# Reading the interface of a minibinder against a flatworm phosphoesterase domain

The target is an A-kinase anchor protein 7-like phosphoesterase domain-containing protein from Macrostomum lignano, possibly a single domain of it.

Target sequence: MRETTHIICFPVNNQQIVDAMRKLQETIYTNAFYQKHDLRKAMVDLYSTHLLVANLCIRTDEEMEKVKHILDLYHDKISRLVQDGLVLTFQGLGLLNETELYMQVFNDDALRTLKDVSTTIRSALMASGVHVLPQKSFVGQITVFKYNEDQVARGLKIQDDLWMPLMYSQFGQQPVRCLQLCNIHDKPRWSYYRVEWQRSLEARQDKRA

Starting minibinder, 79 residues: SPPKFVKIPVKDKKGRKHAVFAFIDNNGEPVIVYRDAKGKLTDLTEEQAIELAKKFKKEDENLYKAAMEFIKIVRKIKQ

This is the structural model for those sequences.
């Protein structure tokens, strides 16, 4: 069975958004009916928040260089899709199976553009023989709180009154600053992933003096 | 003082789970949400909630009763 070693993603690091995620986690942690140990296990790490494009299995330096080469080849096309930059609005919350709380990206032209970028990247990698693991299409959402399989089997559920009052709130805006290839197994505690490759998606700002 | 969050769970005639939610959002605005048997959430105005209740009156007595109880609660929240 192939396992994920790396991801392609867009970082989500706007402090207002991360703080909103933290407040949601703290609200659940303080007020839920379940044991604190269970609640803490379900809290998603907030030092590595991102929107996932692809899960990859990269086993060799040759495969890594292939992935980087493909990302570099498509950078111009991706930059044209993004144009002068994109800003995502994080607005809304959703719940999957009563066990996974996620924050939503507002469904506008910016998100649709980012979906197109994600499709372009995934298609290019797959056509080149890169091991892209199966996943559903790019979804403009990020998990905040999620019970694991054992907890779900025990019947643990996220209580509706802890998240629904915020379900239509706006949590902040995230400029899409860069595309990253990250090593998910090289993550220091209290830190983001090791970034193996990164390119800017911001407009050319340095030439305006 | 008005309740901050109200959930009215209901099972329809076929035993499927629905829910109606009312609460005050971060802007102080009352919000009405209906969760249908498939889990789909629909944001409703008070007028839309009344129209949905009228539809339920013809189709499912349990959903109708839940919707009418809910409208009373929404009106208290708006006070």
């Amino acid at each position: 069975m192939r396992e994920t070693t790396h991801i392609i993603c867009f970082p989500v690091n706007n402090q207002q958004i991360v703080d909103a995620m933290r407040k949601l986690q703290e609200t659940i942690y303080t007020n839920a009916f379940y044991q604190k140990h269970d609640l803490r296990k379900a809290m998603v790490d907030l030092y590595s928040t991102h929107l996932l494009v692809a899960n990859l299995c990269i086993r060799t330096d040759e495969e890594m260089e292939k992935v980087k080469h493909i990302l570099d080849l498509y950078h111009d096309k991706i930059s044209r899709l993004v144009q002068d930059g994109l800003v995502l609005t994080f607005q809304g919350l959703g719940l999957l199976n009563e066990t996974e709380l996620y924050m939503q990206v507002f469904n506008d032209d910016a998100l649709r553009t980012l979906k197109d970028v994600s499709t372009t990247i995934r298609s290019a990698l797959m056509a080149s023989g890169v091991h892209v693991l199966p996943q559903k299409s790019f979804v403009g959402q990020i998990t905040v709180f999620k019970y694991n399989e054992d907890q779900v089997a025990r019947g643990l559920k996220i209580q509706d009154d802890l998240w629904m009052p915020l379900m239509y709130s706006q949590f902040g805006q995230q400029p899409v600053r860069c595309l990253q290839l990250c090593n998910i197994h090289d993550k220091p505690r209290w830190s983001y992933y090791r970034v193996e490759w990164q390119r800017s998606l911001e407009a050319r700002q340095d030439k305006r003096a | 003082s008005p309740p901050k969050f109200v959930k009215i769970p209901v099972k329809d005639k076929k035993g499927r789970k629905h829910a109606v939610f009312a609460f005050i959002d971060n802007n102080g605005e009352p919000v009405i949400v209906y969760r249908d048997a498939k889990g789909k959430l629909t944001d409703l105005t008070e007028e839309q909630a009344i129209e949905l209740a009228k539809k339920f009156k013809k189709e499912d007595e349990n959903l109708y009763k839940a919707a009418m109880e809910f409208i009373k609660i929404v009106r208290k929240i708006k006070q």

The site centres on a helical stretch of the target, with acidic Asp160 and Asp161 and nonpolar Trp163, Met164, Pro165, Leu166 and Met167. Target loops add Glu98 and Tyr168. The binder faces this surface with its strands.

Every complex here is modelled, and every binding outcome is predicted from those models rather than measured. Each trial mutates the working design, meaning the best binder so far.

## Trial 1: F5M

Problem: Binder Phe5, on strand 1, rests against target Asp160, Asp161, Met164 and Pro165. Is the F5M variant predicted to bind better than, worse than or the same as the starting design?

Solution: Worse, so Phe5 stays. With methionine, the binder cannot be placed reliably on the target. A flexible chain may be a poor substitute for a broad, rigid ring.

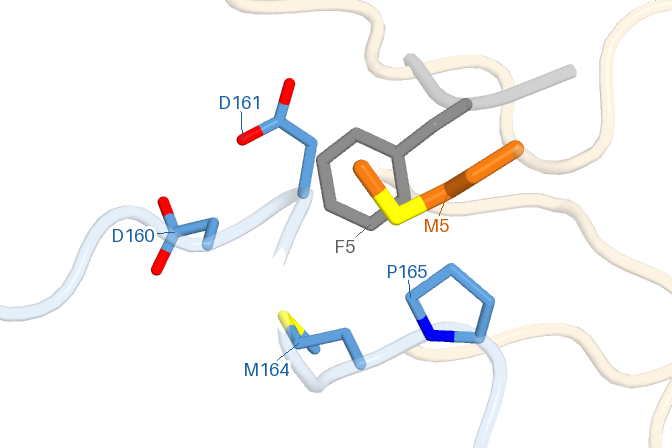
F5M beside target Asp160, Asp161, Met164 and Pro165, with the old side chain gray, the new one orange and target residues blue. These views use one predicted model apiece and draw its polar contacts as dashes; the text counts only contacts that most of the models share.

## Trial 2: V31R

Problem: Binder Val31, on strand 3, touches target Tyr168. Is the V31R variant predicted to be a stronger binder?

Solution: Yes, far stronger, and it becomes the working design. Arg31 also lies against Tyr168, while binder Phe23 loses contact with target Met167. Arginine's length and positive charge may suit both the aromatic ring and the acidic site.

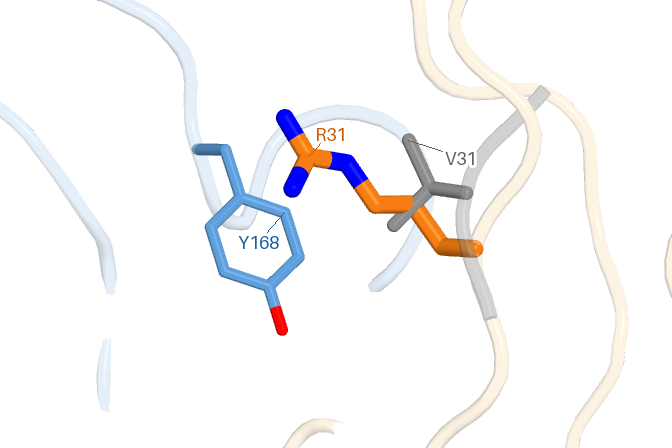
V31R beside target Tyr168.

## Trial 3: L41D+D43P

Problem: On strand 4, binder Leu41 presses against target Trp163 and Met167, while binder Asp43 touches and hydrogen-bonds to target Tyr168. Would you expect L41D+D43P to loosen the binder's hold?

Solution: No, the predicted hold tightens, and both mutations are kept. Asp41 only grazes Trp163 and Met167, and Pro43 meets Tyr168 without the hydrogen bond. These reduced contacts do not explain the gain, and this trial cannot divide the credit.

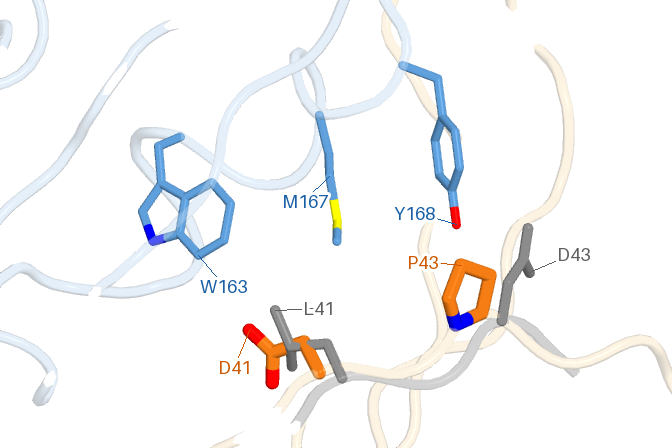
L41D+D43P with target Trp163, Met167 and Tyr168.

## Trial 4: D25N

Problem: Binder Asp25, on strand 2, brushes target Pro165 and Tyr168. Does D25N bring about stronger predicted binding than that of the working design?

Solution: No, predicted binding weakens, and Asp25 stays. Asn25 brushes only Pro165. The two side chains are similar in shape, so the lost charge or altered hydrogen bonding may matter.

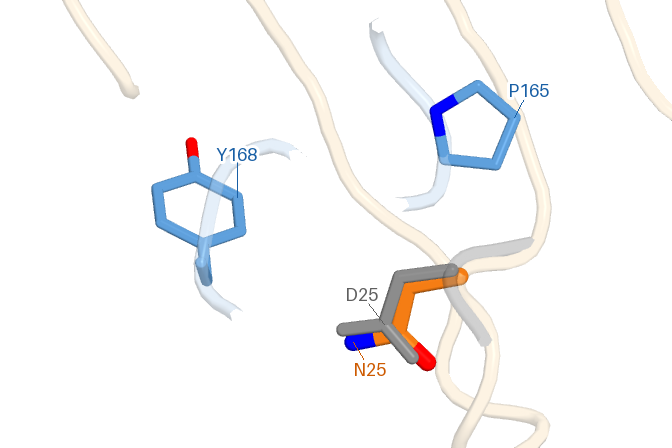
D25N near target Pro165 and Tyr168.

## Trial 5: V74F

Problem: Binder Val74, in helix 2, makes no lasting contact with the target. Is the V74F variant expected to bind less or more avidly than the working design?

Solution: About equally avidly in the prediction, so Val74 remains. Phe74 has no regular partner on the target either, which probably explains why the added bulk matters little.

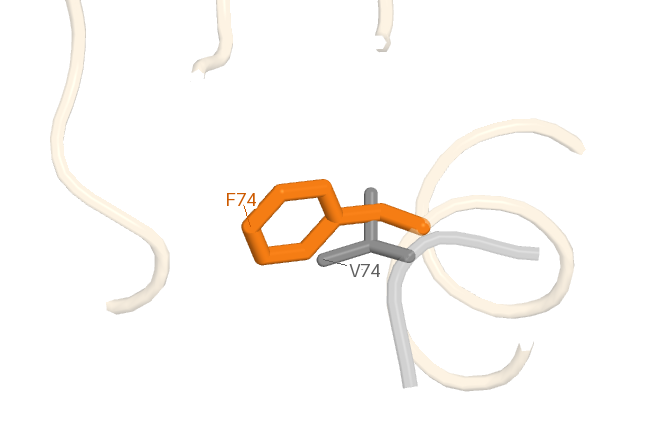
V74F, with no target residue near enough to draw.

## Trial 6: H18N+D41L

Problem: Binder His18, on strand 2, has no regular target partner, and binder Asp41 grazes target Trp163 and Met167. Is predicted binding better, worse or the same with H18N+D41L?

Solution: Worse, and neither is kept. Asn18 stays off the interface. Leu41 regains its packing against Trp163 and Met167, but binder Pro43 loses target Tyr168. Together with trial 3, this suggests that aspartate suits position 41 better than leucine, although each comparison includes a second mutation.

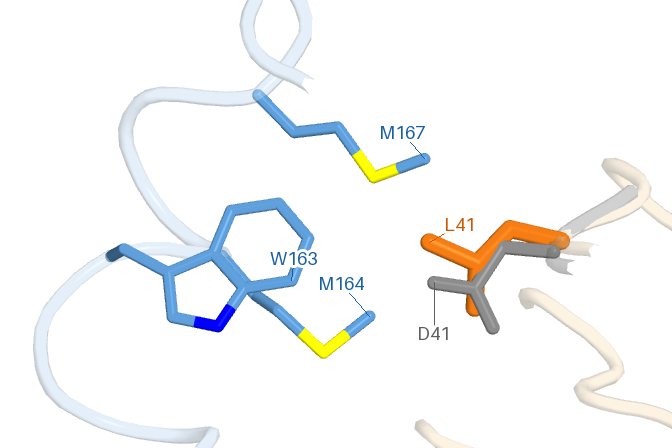
D41L with target Trp163, Met164 and Met167.

## Trial 7: F70T+I77M

Problem: Binder Phe70 and Ile77 sit in helix 2, neither in sustained contact with the target. Is the F70T+I77M variant a stronger binder in the models?

Solution: Yes, it is predicted to be stronger, and both mutations join the working design. Neither Thr70 nor Met77 engages the target, so their contacts offer no explanation. One or both might change how the helix supports the binding strands.

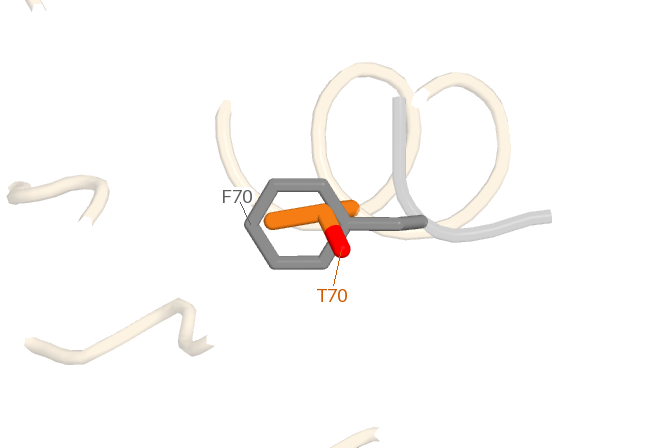
F70T, with no target residue within drawing range.

## Trial 8: F23W

Problem: Binder Phe23, on strand 2, lies against target Met164 and Pro165. Would you expect F23W to loosen the binder's hold?

Solution: Yes, the predicted hold loosens greatly, so Phe23 stays. Trp23 keeps both partners and adds target Met167 and Tyr168. However, binder Asp25 loses its packing against Pro165, and binder Asn26 loses both its backbone hydrogen bond to Pro165 and its contact with target Leu166. The larger ring may push this neighbouring segment away.

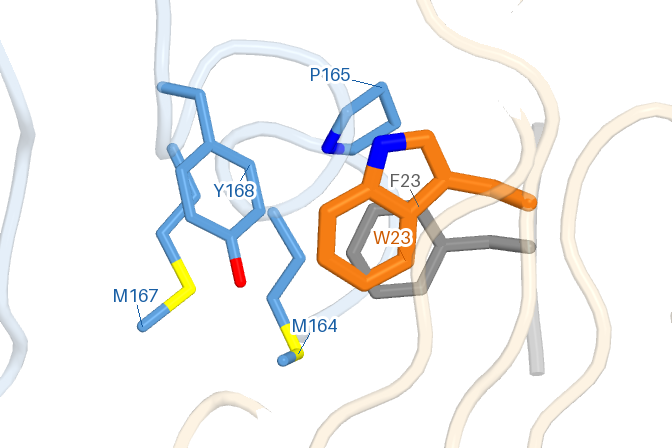
F23W among target Met164, Pro165, Met167 and Tyr168.

## Trial 9: I32E

Problem: Binder Ile32, on strand 3, only just reaches target Tyr168. Does I32E bring about stronger computed binding?

Solution: No, computed binding weakens sharply, and Ile32 is retained. Glu32 has no lasting target contact, the binder shifts position, and its Asp25 leaves target Pro165. Side chains alternate faces along a strand, so Ile32 may support the binder's core, where a charge would be costly.

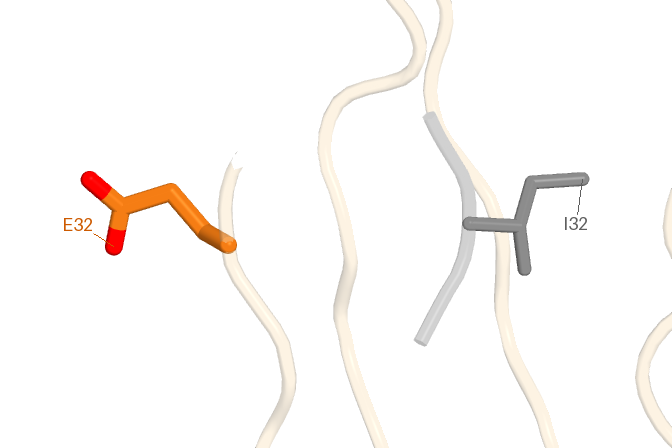
I32E, with the old binder overlaid on the new pose and no target residue close enough to draw.

## Trial 10: K7N+R31I

Problem: Binder Lys7, on strand 1, forms a salt bridge with target Asp160, and binder Arg31 leans on target Tyr168. Should the K7N+R31I variant bind less or more avidly than the working design?

Solution: Far less avidly, by prediction, so both are dropped. Neither Asn7 nor Ile31 holds a target contact, and binder Asp25 loses target Pro165. Removing positive charges beside an acidic site plausibly hurts, but either mutation could dominate.

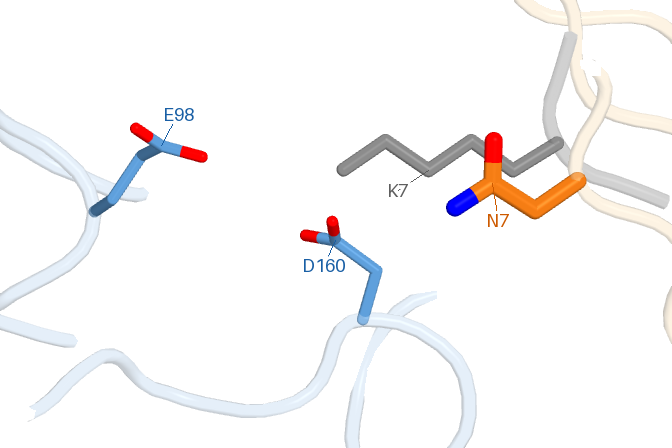
K7N near target Glu98 and Asp160.

## Trial 11: F21E

Problem: Binder Phe21, on strand 2, sits against target Asp160 and Met164. Is the F21E variant predicted to be a better, worse or equal binder?

Solution: Worse, so Phe21 stays. Glu21 touches the same residues but brings a negative charge close to Asp160. Repulsion and the loss of aromatic surface against Met164 are the likely costs.

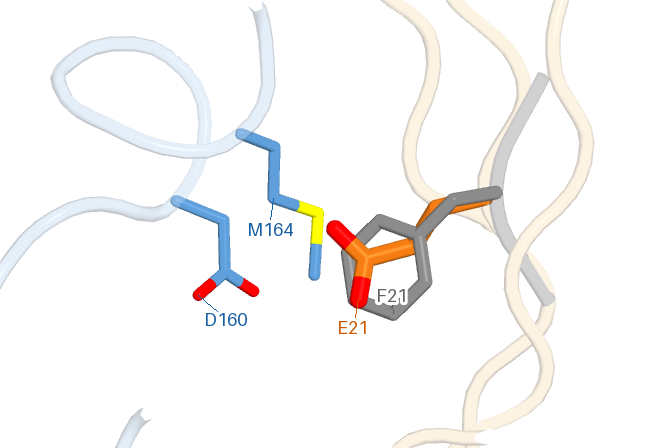
F21E against target Asp160 and Met164.

## Trial 12: R35Y

Problem: Binder Arg35, on strand 3, forms salt bridges with target Glu98 and Asp160. Is the R35Y variant expected to be a stronger binder?

Solution: No, it is predicted to be much weaker, and Arg35 remains. Tyr35 merely skims target Trp163, Met164 and Met167. Binder Val33 and Asp41 gain packing against target Tyr168 and Met167 respectively, while binder Asp25 loses target Pro165. The new packing apparently cannot replace the charge pairing.

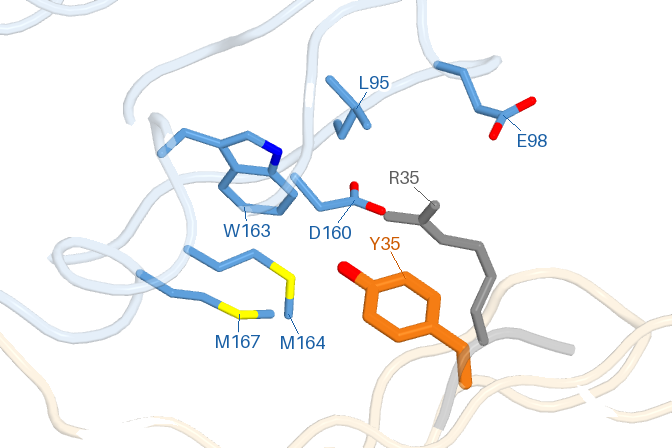
R35Y with target Leu95, Glu98, Asp160, Trp163, Met164 and Met167.

## Trial 13: N26W+R31V

Problem: Asn26, in a binder loop, touches target Pro165 and Leu166 and shares a backbone hydrogen bond with Pro165. Binder Arg31 contacts target Tyr168. Would you expect N26W+R31V to loosen the hold?

Solution: Yes, the modelled hold loosens greatly, and neither is kept. Trp26 preserves the backbone bond and touches target Lys23, Leu166 and Phe171, but Val31 no longer holds Tyr168. Binder Asp25 loses target Pro165, and binder Arg35 loses its bridge to target Glu98. Trial 2 makes the removal of Arg31 a likely contributor, while the effect of Trp26 alone is unknown.

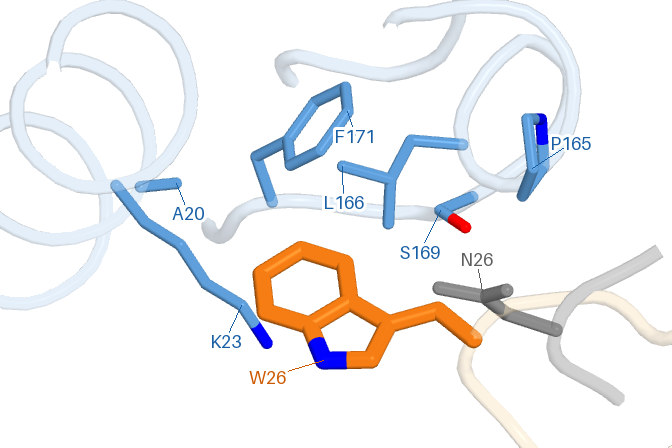
N26W with target Ala20, Lys23, Pro165, Leu166, Ser169 and Phe171.

## Trial 14: F5N+P43L

Problem: Binder Phe5 now covers target Asp160, Asp161 and Met164, and binder Pro43 meets target Met167 and Tyr168. Does F5N+P43L bring about stronger predicted binding?

Solution: No, predicted binding weakens severely, and both are discarded. The models give no dependable placement from which to read contacts. The same happens with F5M, which points toward the missing ring, though Leu43 may contribute.

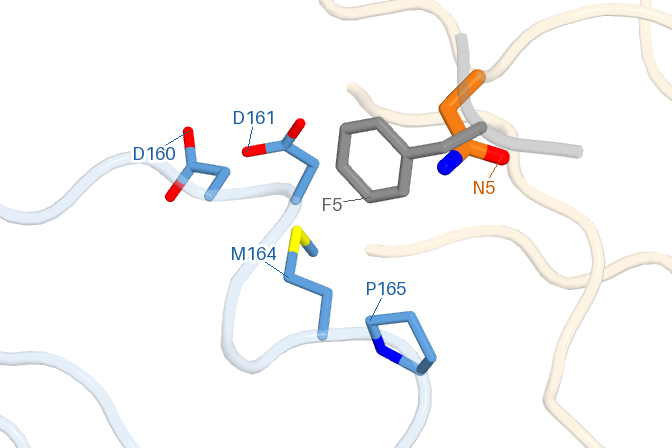
F5N beside target Asp160, Asp161, Met164 and Pro165.

## Trial 15: D25W+R31F

Problem: Binder Asp25 rests on target Pro165, and binder Arg31 on target Tyr168. Is the D25W+R31F variant expected to bind less or more avidly?

Solution: Much less avidly in the models, so neither is adopted. Trp25 and Phe31 both lie against Tyr168, and position 25 gives up Pro165. The rings may crowd each other, or the lost charges may matter.

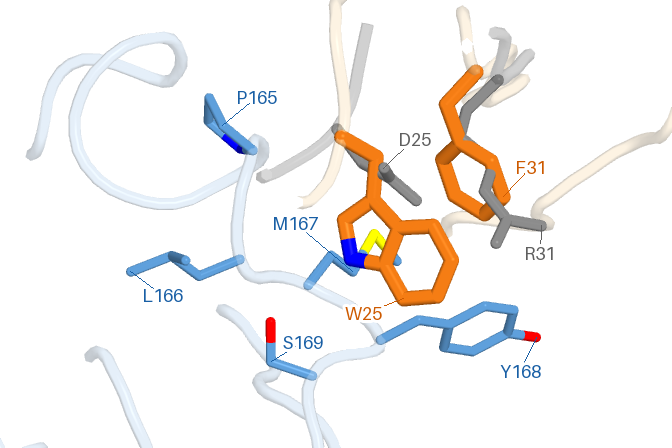
D25W+R31F with target Pro165, Leu166, Met167, Tyr168 and Ser169.

## Trial 16: F21W

Problem: Binder Phe21 contacts target Asp160 and Met164. Is predicted binding better, worse or the same with F21W?

Solution: Far worse, so Phe21 stays. Trp21 has the same partners, and the contacts do not explain the drop. Taken with F21E, this suggests a position suited to phenylalanine's size and nonpolar character.

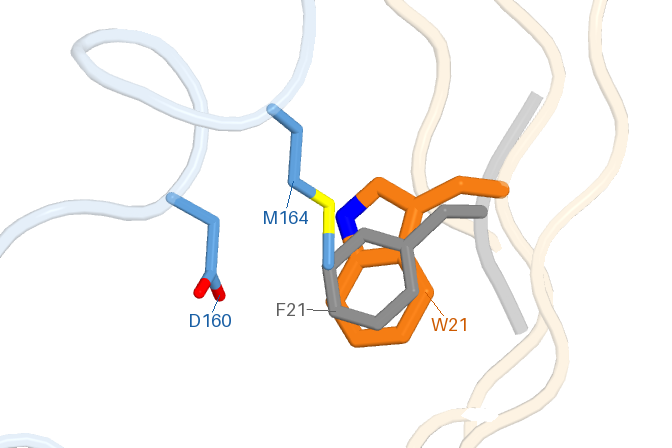
F21W against target Asp160 and Met164.

## What this target wants from a binder

The best design comes from trial 7. It carries V31R+L41D+D43P+F70T+I77M and is predicted to bind far better than the start.

Final sequence: SPPKFVKIPVKDKKGRKHAVFAFIDNNGEPRIVYRDAKGKDTPLTEEQAIELAKKFKKEDENLYKAAMETIKIVRKMKQ

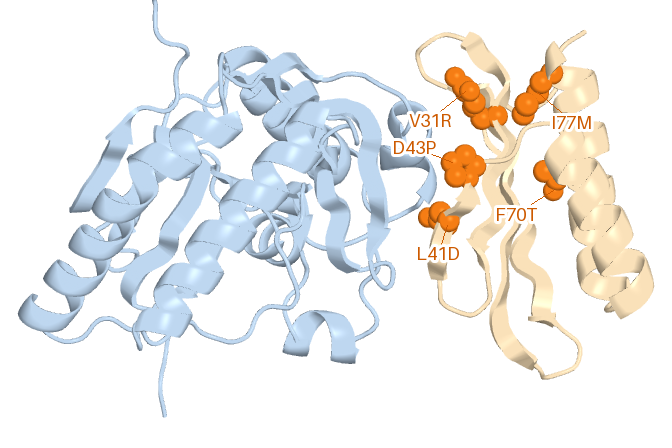
The final complex, with the target pale blue, the binder pale orange and side chains that differ from the start as orange spheres.

The predictions favor phenylalanine at binder positions 5, 21 and 23, gathered around target Met164 alongside binder Val33, which is never varied. They also favor positive side chains around that patch: Arg35 pairing with target Glu98 and Asp160, Arg31 against target Tyr168, and probably Lys7 pairing with Asp160.

At target Pro165, the favored arrangement keeps binder Asp25 and the backbone hydrogen bond from binder Asn26. The binder's Asp41 with Pro43, and Thr70 with Met77, are favored as pairs, with individual contributions unresolved.

The predictions argue against tryptophan at binder position 21 or 23, glutamate at 21 or 32, and giving up Phe5 or either interface arginine. Extra nonpolar contact tends not to improve computed binding here when it displaces a salt bridge, a backbone hydrogen bond or a neighbour's packing.